Editing a minibinder against adenosylmethionine decarboxylase

The target was adenosylmethionine decarboxylase from Chloroflexota.

Target sequence: MHLIIDGYGSNVEILKSEEFIYRLLDQYPAEIGMTKISSPVVVRYTGDDWGISGFVMIAESHISIHTFVERCYVNIDVFSCKDFDAEQAIKDLSERLQLTERTTQLIDRDGQRFSRPGEKDRIAYTRL

Starting binder sequence: MSAQDERLYAHYEYNKRAAERMAERVRRRYDPGNERGQRELAVLALLIRHFERLMRRLLARAQ

In silico complex, binder last:
Amino acid sequence: MHLIIDGYGSNVEILKSEEFIYRLLDQYPAEIGMTKISSPVVVRYTGDDWGISGFVMIAESHISIHTFVERCYVNIDVFSCKDFDAEQAIKDLSERLQLTERTTQLIDRDGQRFSRPGEKDRIAYTRL
Amino acid sequence: MSAQDERLYAHYEYNKRAAERMAERVRRRYDPGNERGQRELAVLALLIRHFERLMRRLLARAQ
């Protein structure tokens, strides 16, 4: 199961904070039933389109977060070899990152999308 | 590849390149023998291989 979130309108202080992104990657895997194999790696970039990039590795899985501070934008991967509660993950991450808009994709491990009425082959858009 | 697979391939490629850039920053941040630096480089190497594998699976589906 692979969840991709593109989030918009987040708090600039959150998006530029290495510490916030590190703590989120460090703590959140356990909340969705995942066990880290190592501490997160987080780097702040400067220059054009600057922000924070972070990864945490979980067995054959990962969570990634990339922030683009001037655009108030964040990209999030939750990739797991196991299923997880994607609706809860979307809600939790949207609240923590204070998103005002988002698009989400839910993809199976083989690159096929999960099919539900009204969600087939579409990126879900939500204004919060 | 479908348009969806192309977007997903580009997404994995972006993350692979991000992990590569992070590895360069980690090498500059820590002395060569630093344990945290070594752990971070090891994780980034695993992530690079992980994204390469995902990209290969998408290419194999297109054939």
């Amino acid at each position: 199961m692979h969840l991709i979130i593109d989030g918009y309108g987040s708090n600039v202080e959150i998006l530029k904070s290495e510490e916030f992104i590190y703590r989120l990657l460090d703590q959140y895997p356990a909340e969705i039933g995942m066990t880290k194999i190592s501490s997160p790696v987080v780097v702040r970039y400067t220059g054009d389109d600057w922000g924070i990039s972070g990864f945490v590795m979980i067995a054959e899985s990962h969570i990634s977060i990339h922030t683009f501070v001037e655009r108030c934008y964040v990209n999030i991967d939750v990739f797991s070899c196991k299923d997880f509660d994607a609706e809860q993950a979307i809600k939790d991450l949207s609240e923590r990152l204070q998103l005002t808009e988002r698009t989400t994709q839910l993809i199976d491990r083989d690159g096929q999308r999960f099919s539900r009425p009204g969600e087939k082959d579409r990126i879900a858009y939500t204004r919060l | 590849m479908s348009a969806q697979d192309e977007r997903l391939y580009a997404h994995y490629e972006y993350n692979k390149r991000a992990a590569e850039r992070m590895a360069e920053r980690v090498r500059r941040r820590y002395d060569p023998g630093n344990e945290r630096g070594q752990r971070e480089l090891a994780v980034l190497a695993l992530l690079i291989r992980h994204f390469e594998r995902l990209m290969r699976r998408l290419l194999a589906r297109a054939q």

Every structure and binding outcome described here was predicted by computation, and none was measured.

1. The edit R29V shortened an arginine in the binder's first helix that only grazed target residues E18, V42 and V43. The mutant ranked far worse than the parent sequence and could not be placed on the target with confidence. Valine lacks both the reach and the charge to pair with E18, which may have mattered more than the faint contacts suggested.

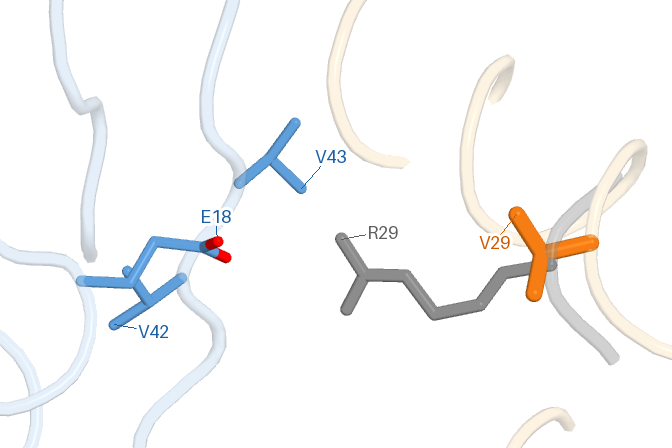
R29V laid onto the parent's pose near target E18, V42 and V43, with the old side chain gray, the new one orange and target residues blue. Only one of the repeated predictions is pictured each time, with dashes for its possible hydrogen bonds; the text counts only contacts that most of the models share.

2. In the first helix, L8S replaced a leucine that rested against target I107. This edit was expected to reduce affinity greatly, and no reliable complex emerged. A small, polar serine probably could not cover the nonpolar isoleucine as leucine had.

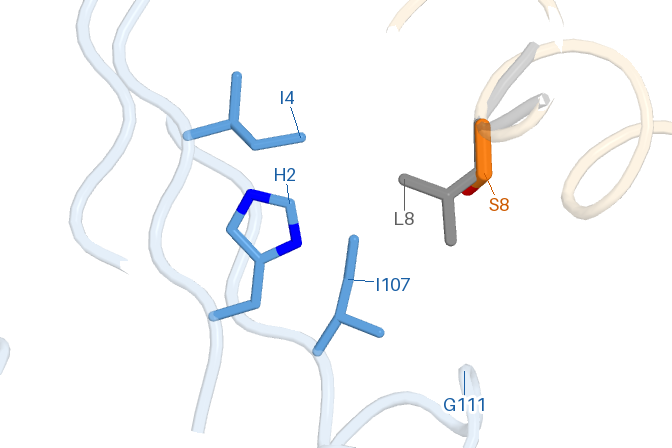
L8S laid onto the parent's pose near target H2, I4, I107 and G111.

3. Near the end of the second helix, R61 lay against target D110 and G111 and hydrogen-bonded to their backbone. With the edit R61K, the ranking was essentially unchanged. The lysine made no lasting contact with the target, so the arginine's bonds apparently contributed little. The edit was not kept.

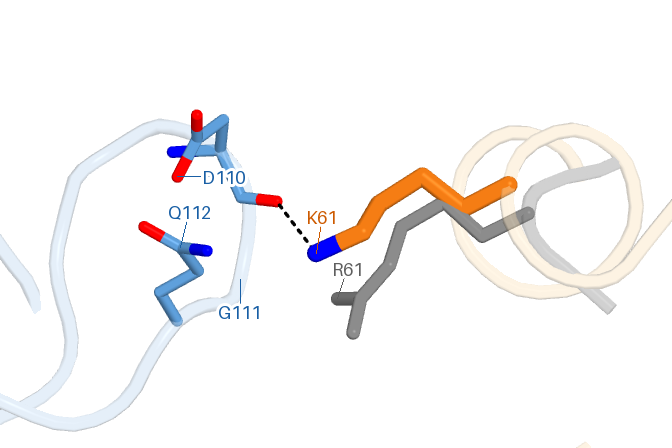
R61K beside target D110, G111 and Q112.

4. The edit L46I moved the branch point of a second-helix side chain that brushed target I37 and M57. The mutant ranked worse. I46 settled against M57 and binder R25 gained a hydrogen bond to the backbone of target R44, but binder H50 lost its contact with M57. Isoleucine branches close to the backbone and suits helices less well than leucine, which may have disturbed the local fit.

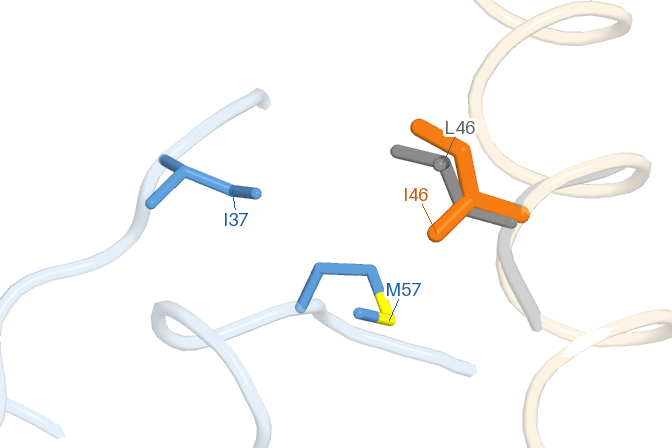
L46I beside target I37 and M57.

5. Binder E40, early in the second helix, leaned on target V41, and E40R reversed its charge. The result was expected to be a much weaker binder, and its position on the target was uncertain. A contact with valine did not explain this, though the added positive charge may have been unfavorable in an already arginine-rich binder.

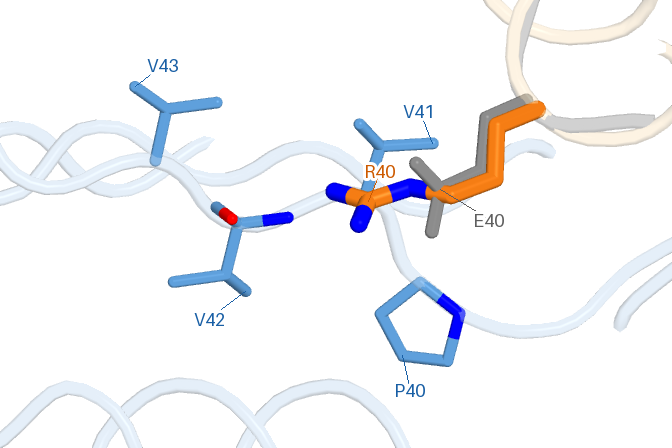
E40R laid onto the parent's pose near target P40, V41, V42 and V43.

6. The edit M22E put an acid in the first helix where methionine had nestled among target strand residues V41, V42, V43, S53 and F55. The mutant ranked far below the parent sequence, with no dependable binding arrangement. Burying a carboxylate on this largely nonpolar patch would probably have cost it its surrounding water with little in return.

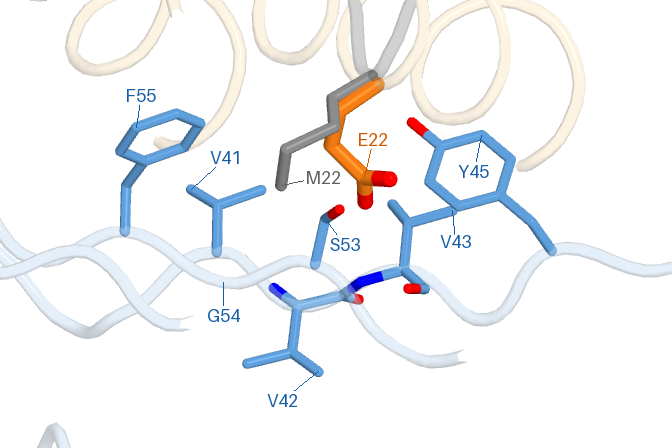
M22E laid onto the parent's pose near target V41, V42, V43, Y45, S53 and F55.

7. In the first helix, Y14W enlarged an aromatic side chain that lay against target H66. The edit was expected to enhance affinity. Tryptophan kept H66 and also reached target F68, although binder A18 lost touch with target F55. The broader ring system likely covered more of this aromatic patch. The mutant became the parent sequence.

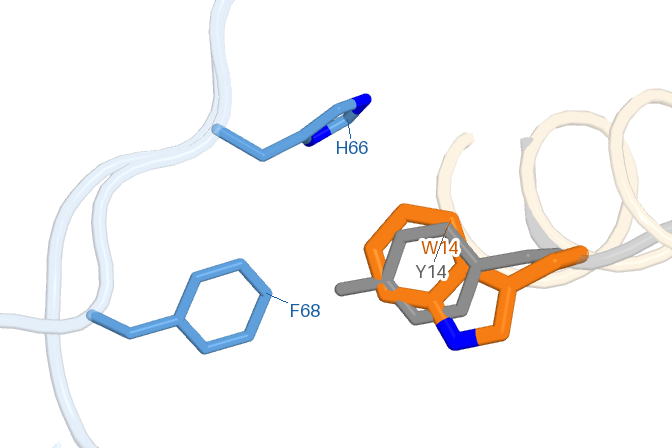
Y14W beside target H66 and F68.

8. Binder H11, in the first helix, touched target I4 and D77 and hydrogen-bonded to D77. The H11Q mutant ranked worse. Glutamine stayed against I4 but bonded to target N75 instead. Binder R7 gained contact with target I4 and a salt bridge to target D6, and binder L8 reached target H2. These gains apparently did not make up for losing the histidine's pairing with D77.

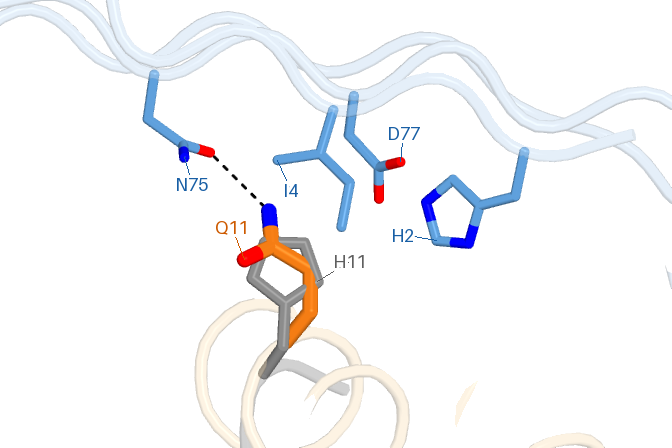
H11Q beside target H2, I4, N75 and D77.

9. The edit V43L lengthened a second-helix residue that touched target V41. The mutant ranked level with the parent sequence and was set aside. Leucine met target S38, F55 and M57 instead, and binder L44 gained contact with F55. In the first helix, however, Y12 lost its hydrogen bond to target H2, while H11 and N15 fitted less closely against target D77 and F55, respectively. Gains and losses may have cancelled.

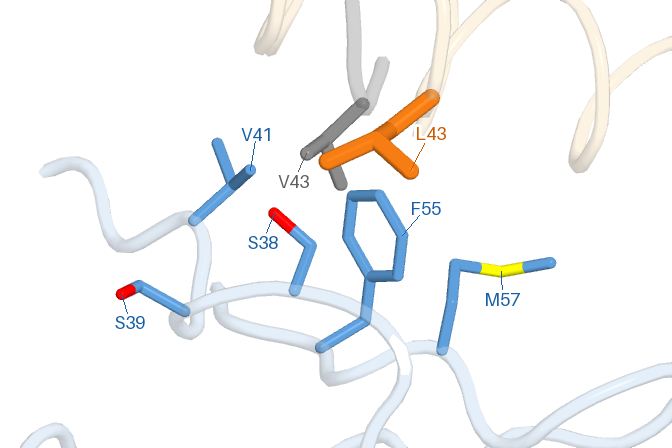
V43L beside target S38, V41, F55 and M57.

10. With E40S, the binder glutamate beside target V41 became small and neutral. A weaker binder was expected. Serine still touched V41, and binder M22 gained contact with target V42, so the contacts did not account for the decline. Together with E40R, the result suggested that negative charge was useful here.

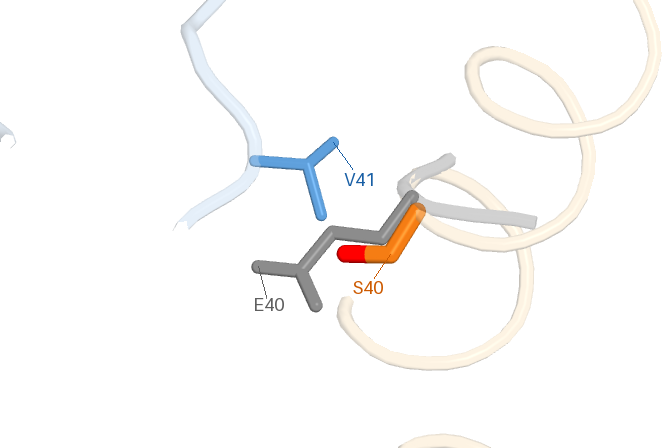
E40S beside target V41.

11. The edit M22Q placed an uncharged amide where binder methionine met target V41, V43, S53 and F55. The mutant ranked far worse. Glutamine retained V43 and F55 and hydrogen-bonded to the backbone of S53, but lost V41. Elsewhere, binder L46 left target M57 and binder R57 formed a salt bridge with target D110. Since both acid and amide fared badly, the site probably needed a nonpolar side chain.

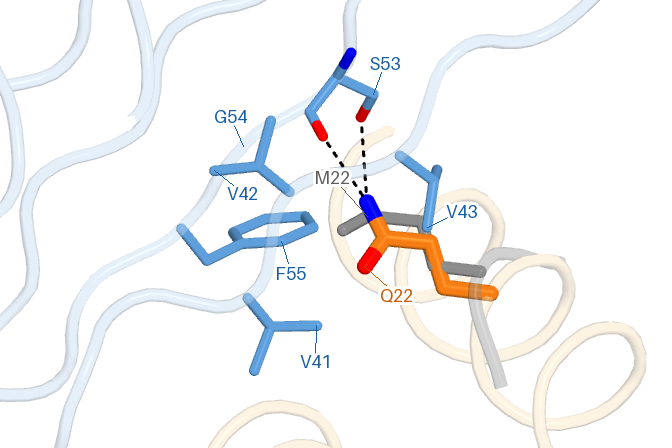
M22Q beside target V41, V43, S53 and F55.

12. The edit L46I was next made in the parent sequence carrying W14, where binder L46 rested on target M57. It was expected to reduce affinity. Isoleucine only skimmed M57, binder H50 again lost that residue, and binder N15 lost its contact with target F55. The repeated effect on H50 suggested that isoleucine's shape unsettled the next helical turn.

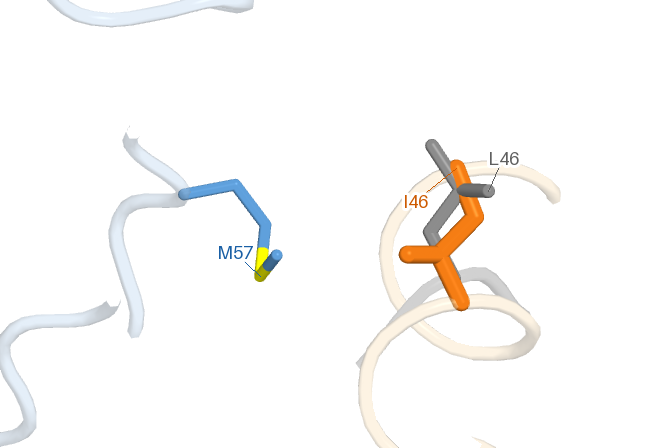
L46I beside target M57.

13. In the first helix, N15 touched target F55 and hydrogen-bonded to target H66, and N15Q lengthened it by a methylene group. The mutant ranked better. Glutamine kept those interactions and added hydrogen bonds to target S64 and D77, while binder W14 gained contact with target N75. The extra reach probably brought the amide within range of these polar groups. This mutant, carrying Y14W and N15Q, became the parent sequence.

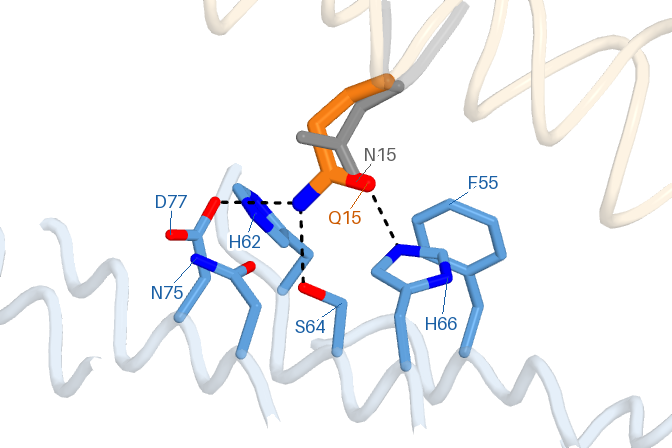
N15Q beside target F55, S64, H66 and D77.

14. The edit R7K kept the positive charge of a first-helix residue that had no persistent contact with the target in the parent sequence. Predicted affinity stayed about the same. Lysine touched target R122, and binder R57 was no longer near the like charge of target R109. Neither shift seemed to matter much, and the edit was dropped.

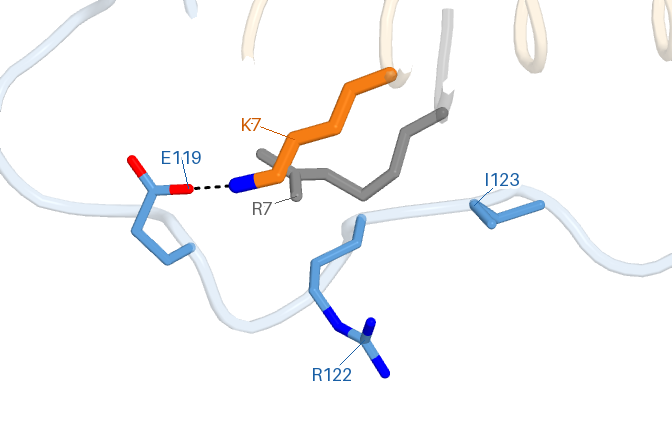
R7K beside target E119, R122 and I123.

15. Binder L47, in the second helix, sat against target F55 and M57. The edit L47F was expected to give a weaker binder. The ring added target V56 and H62 to its contacts, but binder L46 and H50 both lost target M57. The bulkier side chain may have gained its contacts by displacing its neighbors.

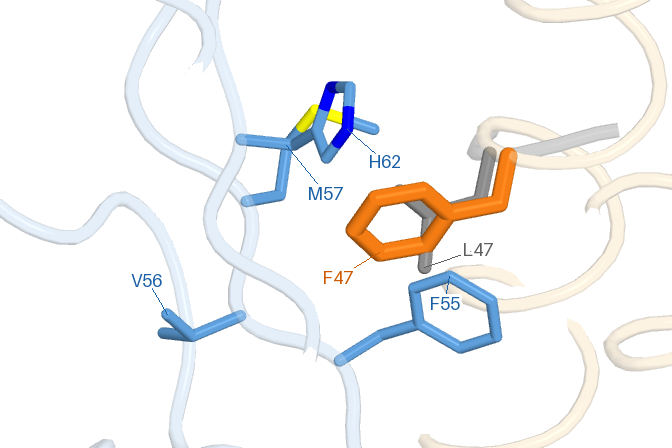
L47F beside target F55, V56, M57 and H62.

16. The edit E40D shortened the binder's acidic side chain next to target V41. The ranking hardly moved, and the parent sequence was retained. Aspartate still touched V41, while binder Q4 gained target R113 and binder W14 lost target N75. Set against the serine and arginine mutants, this implied that charge mattered more than length, although no salt bridge to the target explained why.

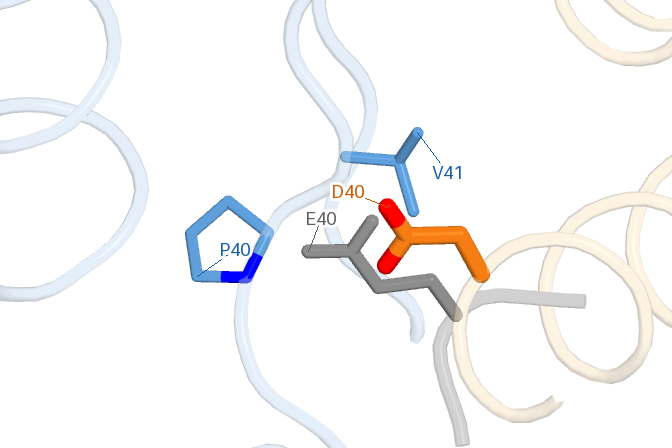
E40D beside target P40 and V41.

17. With W14F, a smaller ring replaced the binder tryptophan that covered target H66, F68 and N75. The mutant ranked worse. Phenylalanine held H66 and F68 but not N75. Binder A18 regained target F55, and binder H50 lost target M57. Tryptophan had now outranked both tyrosine and phenylalanine, consistent with a site that rewarded a broad aromatic surface.

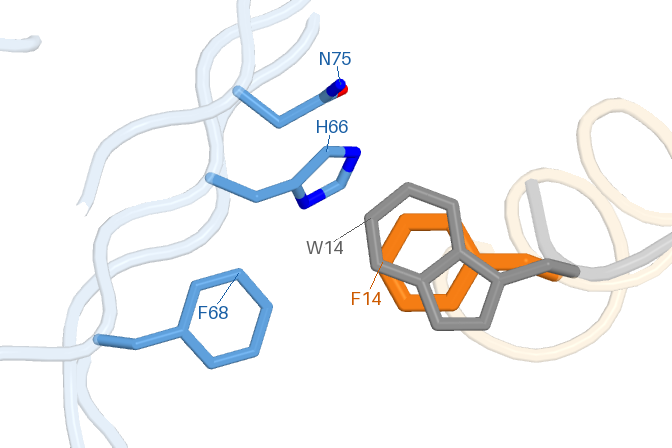
W14F beside target H66, F68 and N75.

18. Near the start of the first helix, Q4 touched and hydrogen-bonded to target D121. The Q4N mutant ranked alongside the parent sequence and was not carried forward. The shorter amide gave up D121 and lay against target R113, while binder W14 picked up target Y125. The bond to D121 therefore seemed dispensable.

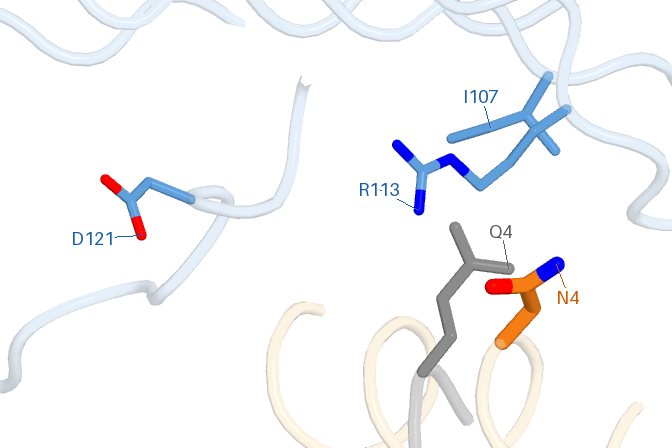
Q4N beside target I107, R113 and D121.

19. The edit L54W enlarged a second-helix leucine that touched target F79. It was expected to reduce affinity. Tryptophan kept F79 and extended to target R109 and G111, and binder V43 and L47 gained target M57 and H62, respectively. However, binder L46 lost M57, and H50 no longer fitted against M57 or H62. As with L47F, added bulk probably shifted the helix out of a better fit.

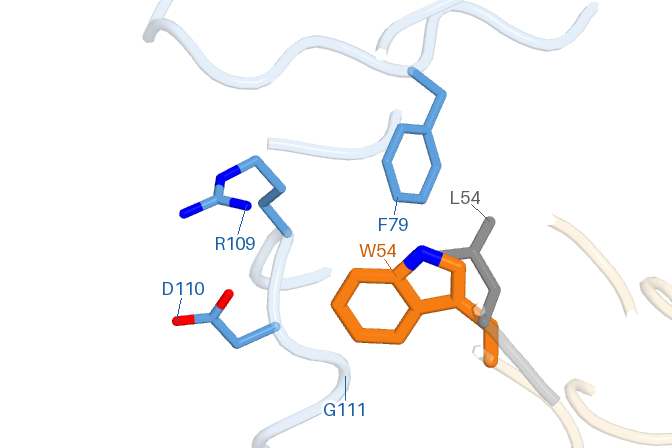
L54W beside target F79, R109, D110 and G111.

The best design overall carried Y14W and N15Q. It ranked far better than the starting binder, and its interface was predicted with confidence.

Final binder sequence: MSAQDERLYAHYEWQKRAAERMAERVRRRYDPGNERGQRELAVLALLIRHFERLMRRLLARAQ

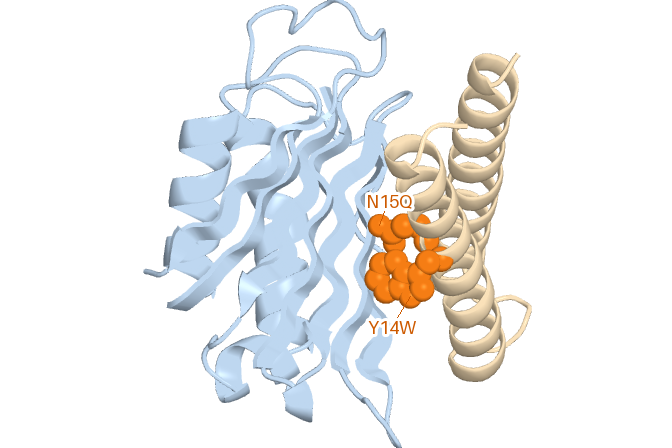
The final complex, with the target pale blue, the binder pale orange and side chains that differ from the start shown as orange spheres.

The predictions favored a binder that covered the target's strands with well-fitted nonpolar side chains and precisely placed polar ones. In the binder's first helix, they favored leucine at 8 against target I107, histidine at 11 paired with D77, tryptophan at 14 over H66, F68 and N75, and glutamine at 15 reaching S64, H66 and D77. Position 22 was best served by methionine on the patch around target V41, V43 and F55, and position 29 by arginine, which formed a salt bridge with target E18 in the final model.

In the second helix, they favored an acid at 40 and leucines at 46, 47 and 54, with binder H50 seated against target M57, H62 and F79. Binder positions 4, 7, 43 and 61 tolerated the conservative edits tried. The changes to avoid were polar residues at 8 or 22, valine at 29, glutamine at 11, a smaller ring at 14, loss of the negative charge at 40, isoleucine at 46, and aromatic bulk at 47 or 54, where new contacts came at the expense of existing ones.